# Mutating a nanobody against a RelE/ParE family toxin

One valine stands out at this binding site, a small greasy side chain on a loop in a surface crowded with arginines. It belongs to the target, a type II toxin-antitoxin system RelE/ParE family toxin from Actinomycetes.

Target sequence: MSYQVEFTSAAAKQIRKLQRPVRERLLDAIEDLQDDPRPHGARKLVGEAIAWRIRVGDYRVIYEVVDESLVVTVIRAAHRREVYR

Starting nanobody: QLQLVESGGGLVQAGGSLRLSCTASGSTDGMGWFRQGPGKEREFVAYIIIDGDNTYYADSVKGRFTISRDNAKNTLYLQMNSLKSEDTAVYYCAANDDDDDDGKDVWGKGTRVTVSS

Predicted complex (target, then binder):
Amino acid sequence: MSYQVEFTSAAAKQIRKLQRPVRERLLDAIEDLQDDPRPHGARKLVGEAIAWRIRVGDYRVIYEVVDESLVVTVIRAAHRREVYR
Amino acid sequence: QLQLVESGGGLVQAGGSLRLSCTASGSTDGMGWFRQGPGKEREFVAYIIIDGDNTYYADSVKGRFTISRDNAKNTLYLQMNSLKSEDTAVYYCAANDDDDDDGKDVWGKGTRVTVSS
Repeated sequence: MSYQVEFTSAAAKQIRKLQRPVRERLLDAIEDLQDDPRPHGARKLVGEAIAWRIRVGDYRVIYEVVDESLVVTVIRAAHRREVYR
Repeated sequence: QLQLVESGGGLVQAGGSLRLSCTASGSTDGMGWFRQGPGKEREFVAYIIIDGDNTYYADSVKGRFTISRDNAKNTLYLQMNSLKSEDTAVYYCAANDDDDDDGKDVWGKGTRVTVSS
């Protein structure tokens, strides 16, 4: 049983701008969502309301899961914002 | 740590409008509004993904409420129109810290909205 992965226009643009090693690493992690859309380390953003987040190094992938249609939609894929914390 | 400060709550007559604000002290992946009415569980109202095009609304508020964000001020807004008595609640701003932490959500202290006839 596999989920289909879709990308919003914003997410696709963000991924295309990444350096190749980073892009490949993110796409590998996103591909794994097809078999398990809620892997270890994934969490819902703000309670359990809307979207999920996974971490890939310093990058974050935000996505939605629709179990009824077996679709994962990647909404955002970007470097976490770092200004010394 | 990420902190959220809400404002804009108050007493308003049914059919009226009110705008809530929430200022965040740091970066987040998304921000949203939740509410808790008297004797009810906290429920989702609206959410926006930072740097994405996605906004989300509970069915009960679609067409009446609009979520938006001013990125320069790091401030989230909820424009509430055509208010009904069932919109009476404490409204909470919530956000996800974008640091690689324990994954705890951050919540504001809430701002009360009372809709009267």

The valine is V46, with residues numbered sequentially along each chain and not by an antibody convention. All structures and changes in binding here are computed predictions, not measurements. Each mutant is made from, and compared with, the best design so far, called the incumbent.

## Y47->E

Q: What happens when the binder's framework tyrosine Y47 becomes glutamate?

A: The mutant ranks worse. Y47 rests against target L45, V46 and I50, whereas the glutamate version cannot be placed reliably. A charge probably suits this hydrophobic patch poorly.

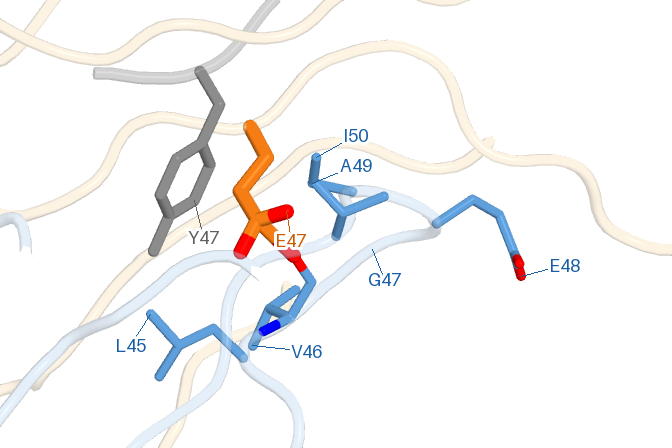
Y47->E, with the old side chain in gray, the new one in orange and target residues L45 through I50 in blue. Here and below, any dashes link polar atoms that lie close in one sampled model; the text counts only contacts that most of the models share.

## N96->L

Q: How does leucine fare in place of N96, early in the binder's CDR3?

A: Predicted affinity decreases. N96 lies against target L45, which might seem a good partner for leucine, but the mutant yields no dependable model of the complex, so contacts cannot explain the loss.

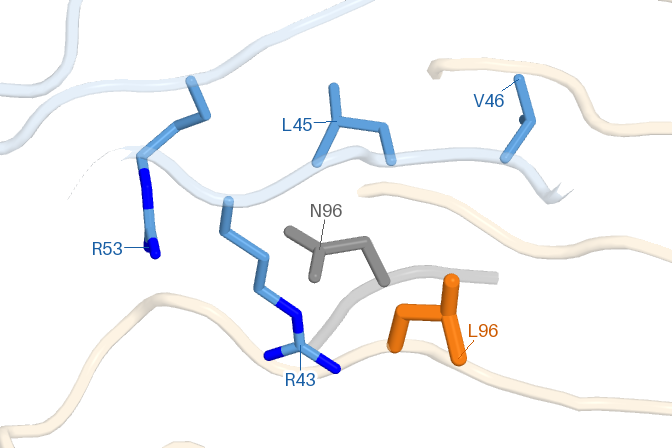
N96->L beside target R43, L45, V46 and R53.

## D101->G

Q: CDR3 carries a run of aspartates. What if one of them, D101, becomes glycine?

A: The mutation is predicted to be harmless. A backbone hydrogen bond to target R55 disappears, while binder D100 gains a salt bridge with target R80, which may compensate. The incumbent stays.

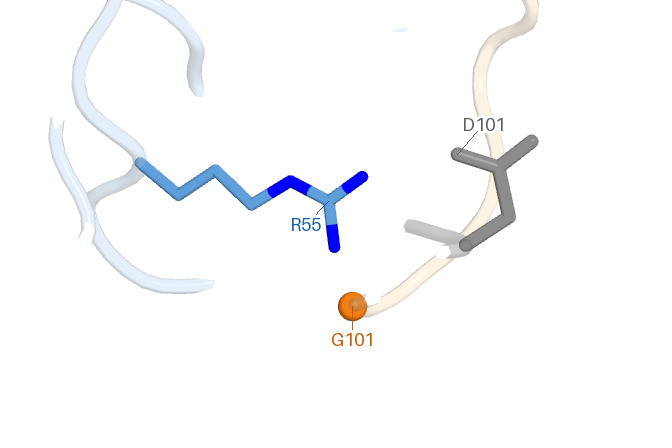
D101->G with target R55.

## G103->A

Q: What does alanine do in place of G103, farther along CDR3?

A: The ranking hardly moves, and glycine is retained. G103 makes a backbone hydrogen bond to target R43, and alanine has no lasting contact, so that bond seems to contribute little.

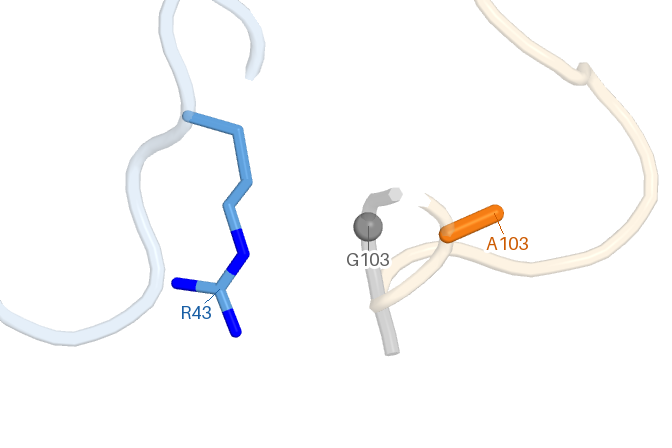
G103->A with target R43.

## N96->S

Q: How does the binder respond to a small polar serine in place of N96?

A: Predicted affinity holds about level. Contact with target L45 gives way to a hydrogen bond to the V46 backbone, and binder D51 gains a salt bridge with target R81. The exchange appears even, and N96 stays.

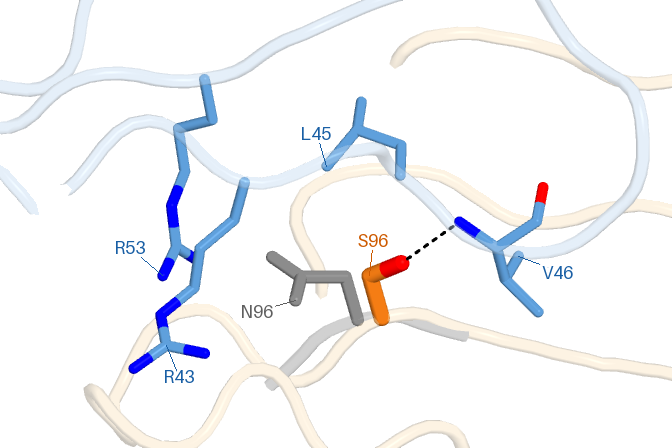
N96->S near target R43, L45, V46 and R53.

## Y47->M

Q: What comes of replacing binder Y47 with methionine?

A: This mutant ranks about the same and is not carried forward. Methionine still touches target L45 and V46, although it and binder F44 lose target I50, and binder I49 loses target R76. Set beside glutamate, this suggests that hydrophobic character matters more here than the ring.

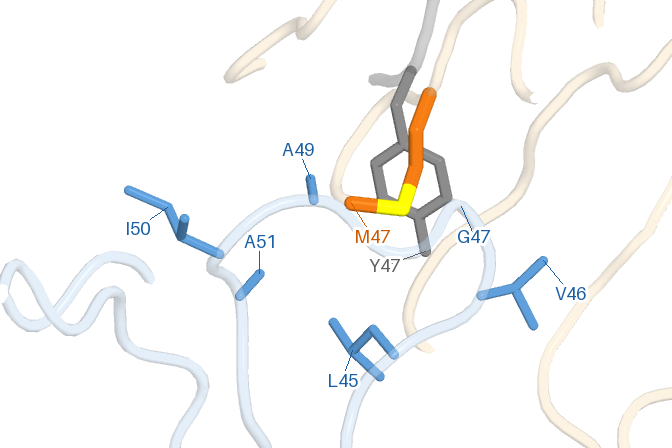
Y47->M among target residues including L45, V46 and I50.

## N54->R

Q: What if N54, in the binder's CDR2, becomes arginine?

A: Predicted affinity increases, making this mutant the incumbent. Arginine keeps the asparagine's contact with target I75 and adds a salt bridge to E64, an acidic spot on a largely basic face. That pairing is the likely benefit, though other contacts shift too: binder D51 switches its salt bridge from target R76 to R81, and binder D98 pairs with target R60.

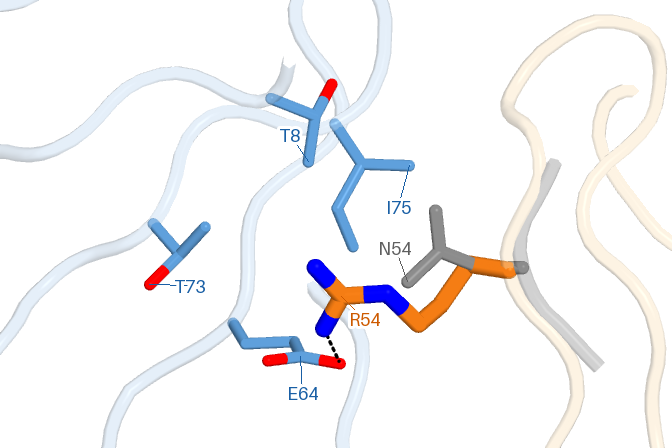
N54->R with target T8, E64, T73 and I75.

## D97->S

Q: What follows when D97, at the head of the binder's aspartate run, becomes serine?

A: The rank is essentially unchanged, so D97 remains. A glancing contact with target R53 turns into a backbone hydrogen bond. Binder D100 gains salt bridges with target R55 and R60, while binder D98 and D99 lose theirs, as though the loop simply trades partners.

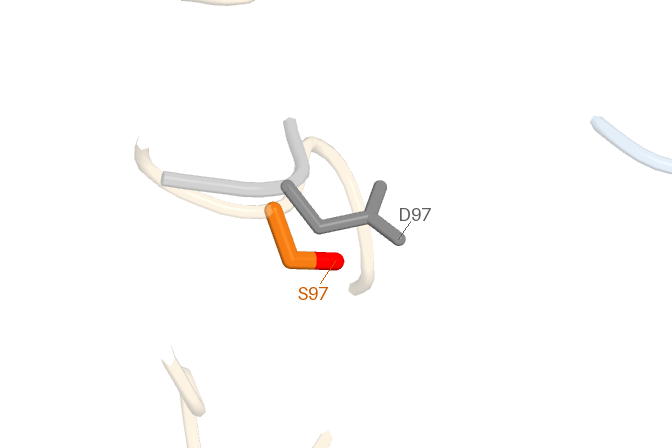
D97->S, with no target residue near enough to be drawn.

## D105->F

Q: How does phenylalanine do in place of D105, late in CDR3?

A: It ranks far better and joins R54 in the incumbent. Both side chains touch target V46, but a nonpolar ring presumably covers a valine more favorably than a carboxylate, which is costly to remove from water. Nearby, binder F44 gains contact with target V46 and E48, while binder F34 loses V46 and G47.

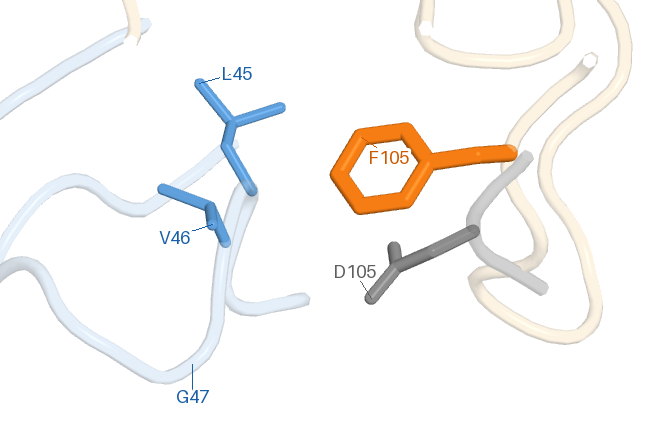
D105->F beside target L45, V46 and G47.

## F105->I

Q: What if binder F105 becomes isoleucine, another hydrophobic residue?

A: The swap is predicted to be harmful. The ring sits against target V46, whereas isoleucine only grazes L45. Binder F34 regains V46 without making up the difference. Hydrophobicity alone seems insufficient without the right reach and shape.

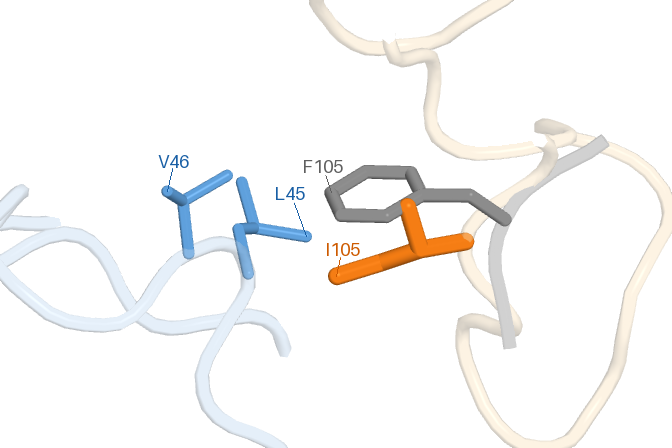
F105->I with target L45 and V46.

## F105->R

Q: And what about a long, charged arginine in place of F105?

A: Predicted affinity decreases. Arginine hydrogen-bonds to the backbone of target L45 but gives up the packing against V46, probably a poor trade. The salt bridge from binder D29 to target R76 also goes, as do the contacts of binder Y47 and N96 with L45.

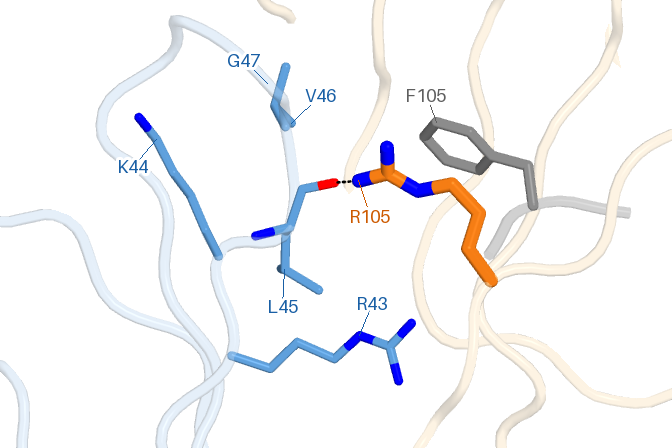
F105->R alongside target R43 through G47.

## D102->E

Q: What does lengthening binder D102 to glutamate do?

A: It is predicted to be harmless, with no gain to carry forward. Either acid merely brushes target R43, so the added reach produces no firm salt bridge.

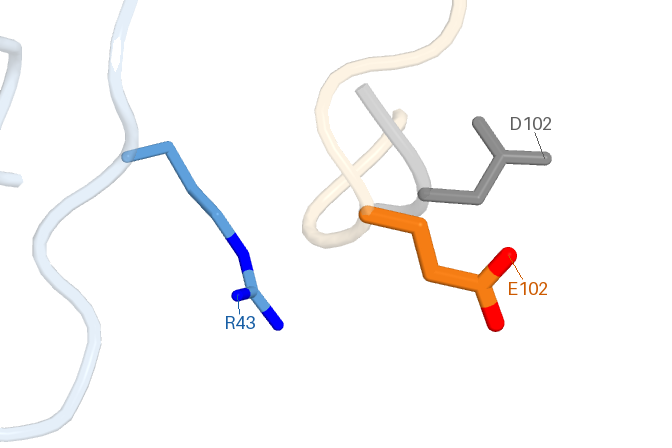
D102->E with target R43.

## R54->Y

Q: How does tyrosine compare with the arginine at binder position 54?

A: It ranks far worse. R54 lies along target E64 and I75 and pairs with the charge of E64. Tyrosine cannot form that salt bridge, a plausible cause, although the mutant's placement is too uncertain to show what it does instead.

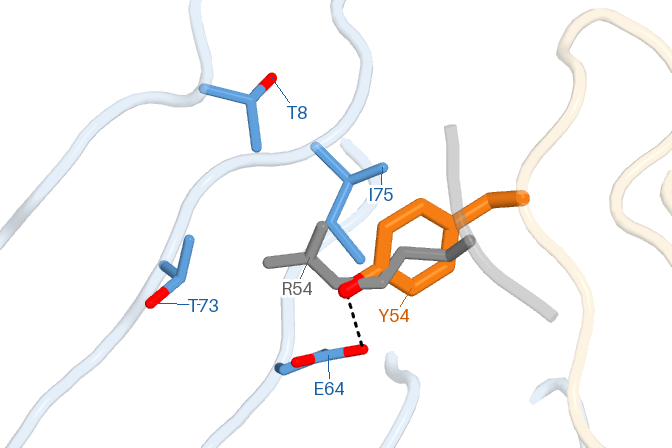
R54->Y near target T8, E64, T73 and I75.

## D101->A

Q: What is the effect of trimming binder D101 to alanine?

A: Predicted affinity stays about the same, and the incumbent stands. Alanine preserves the backbone hydrogen bond that D101 now makes to target R43 but drops its salt bridge with R55. As with glycine, the acidic side chain looks dispensable.

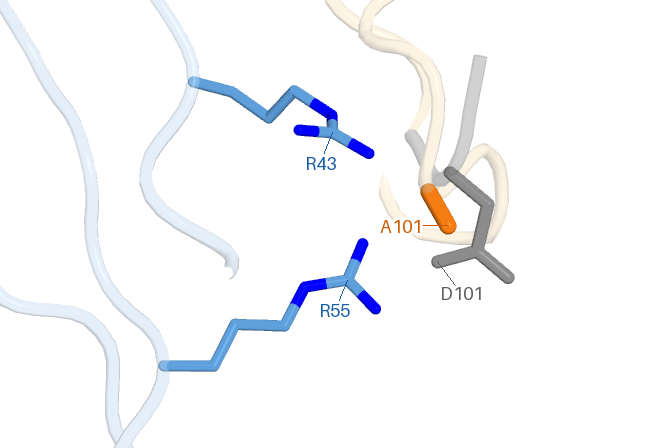
D101->A with target R43 and R55.

## D51->G

Q: What happens when D51 in CDR2 becomes glycine?

A: The mutation is predicted to be helpful, and G51 enters the incumbent alongside R54 and F105. The backbone hydrogen bond to target Q14 survives. Binder I50 now meets target Y84, and binder framework residue N71 meets Y84 and R85. Removing the side chain may let this edge of the nanobody settle against the target's C-terminal tail.

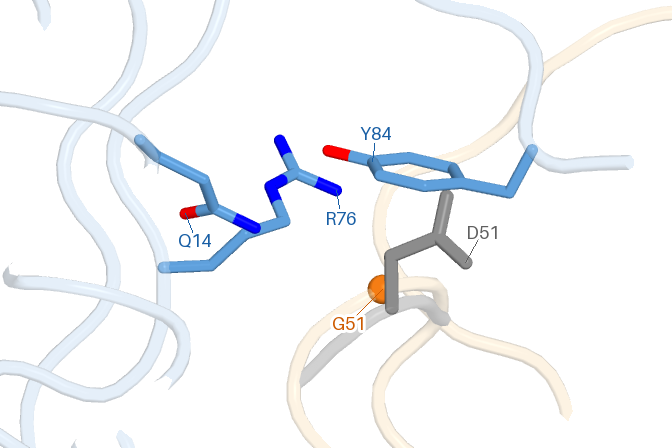
D51->G with target Q14, R76 and Y84.

## Y47->K

Q: How does lysine fare in place of binder Y47?

A: Predicted affinity decreases sharply. Lysine touches target V46 and A49 and hydrogen-bonds to the V46 backbone, but the tyrosine's contact with L45 is gone. Binder F44 also loses V46, and binder I49 loses target I75. With methionine tolerated and both glutamate and lysine disfavored, this patch appears to reject charge of either sign.

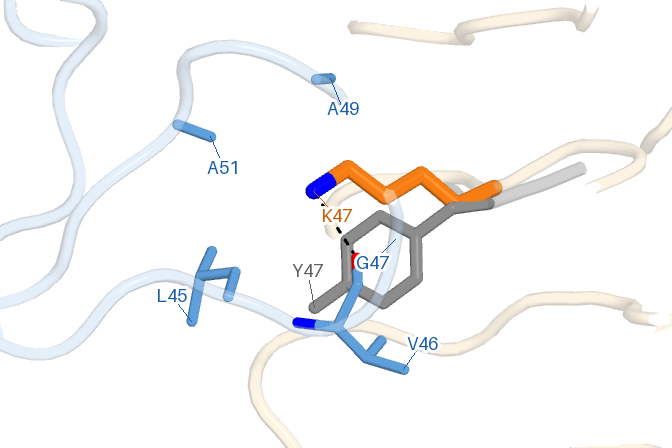
Y47->K among target L45, V46, G47, A49 and A51.

## F105->R with G51 present

Q: What does arginine in place of F105 do now that the binder carries G51?

A: The mutant ranks far worse. Packing against target V46 is again exchanged for a hydrogen bond to the L45 backbone, and binder D29 again loses its salt bridge to target R76. This time binder I49 also parts from target I75, which may add to the penalty.

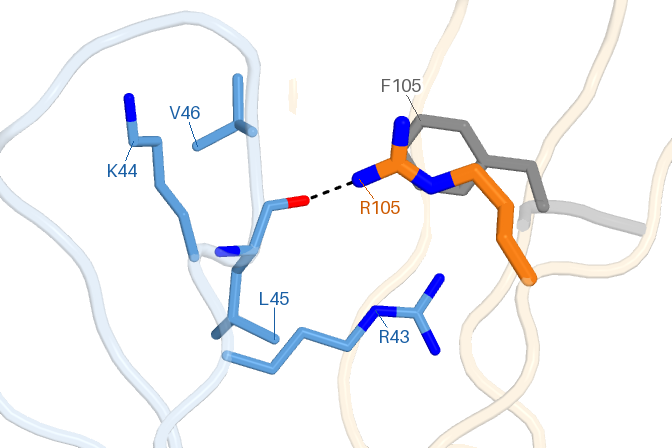
F105->R beside target R43, K44, L45 and V46.

## F105->Y

Q: What if binder F105 gains a hydroxyl and becomes tyrosine?

A: That addition is predicted to be harmful. Tyrosine hydrogen-bonds to the backbone of target L45 and no longer rests on V46, and a new salt bridge from binder D98 to target R80 does not offset the change. The polar tip may draw the ring away from the valine.

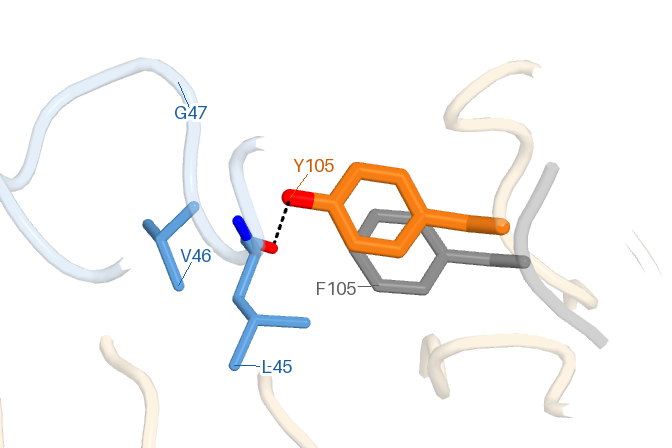
F105->Y with target L45, V46 and G47.

## N96->S with G51, R54 and F105 present

Q: How does serine in place of N96 fare in the present incumbent?

A: It ranks far worse. Here N96 hydrogen-bonds to the backbone of target L45, whereas serine bonds to target R53. Binder D29 also loses its salt bridge with target R76, though the two still touch. The same mutation is neutral in the starting design, so the asparagine's role seems to depend on the rest of the interface.

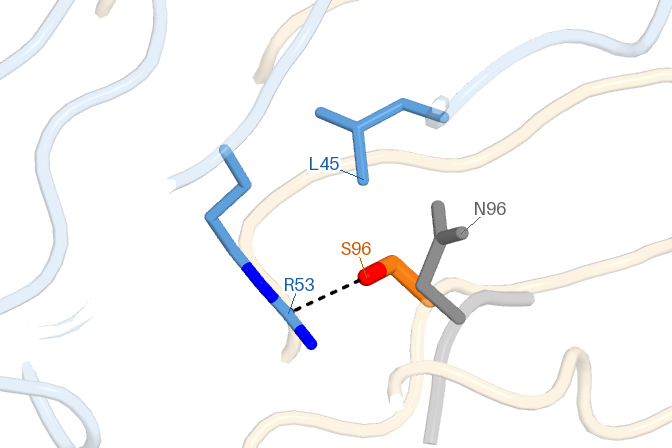
N96->S with target L45 and R53.

## The design with D51->G, N54->R and D105->F

The best design overall carries these three mutations. It ranks far better than the start, and its interface is predicted with confidence.

Final sequence: QLQLVESGGGLVQAGGSLRLSCTASGSTDGMGWFRQGPGKEREFVAYIIIGGDRTYYADSVKGRFTISRDNAKNTLYLQMNSLKSEDTAVYYCAANDDDDDDGKFVWGKGTRVTVSS

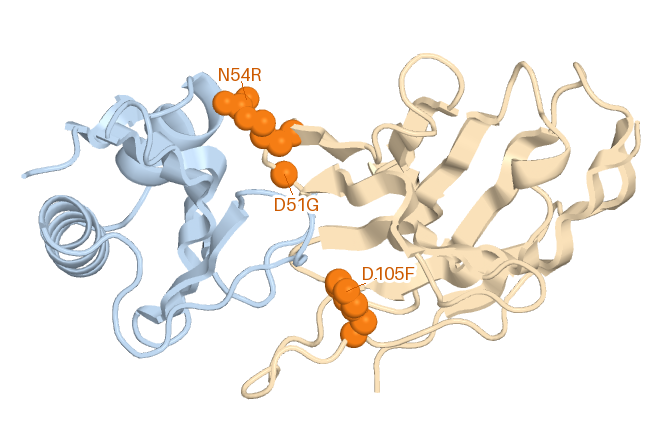
The whole final complex, with the target in pale blue, the binder in pale orange and the changes D51->G, N54->R and D105->F as orange spheres.

## What this target wants from a binder

The predictions favor nonpolar cover for the target's L45 and V46, supplied by binder F44, Y47 and F105. Position 105 is selective: phenylalanine outranks aspartate, isoleucine, arginine and tyrosine. Position 47 accepts tyrosine or methionine. Beside them, asparagine is preferred at 96, where it bonds to the target loop's backbone.

On the target's strands, the favored binder sets R54 against E64 and I75. Binder Y56 also bonds to E64, I49 covers target I62 and I75, and D29 pairs with target R53 and R76, though no mutant tests these three positions directly. Glycine outranks aspartate at binder 51, apparently by allowing closer contact with the target's tail.

The acidic run in CDR3 faces target arginines, yet single mutations at binder 97, 101 and 102, or at neighboring 103, barely alter predicted affinity. The predictions argue against charge at binder 47 or 105, against giving up the salt bridge to target E64, and against trading nonpolar contact with target V46 for a hydrogen bond. They also caution that a mutation harmless in one design, such as N96->S, can be costly in another.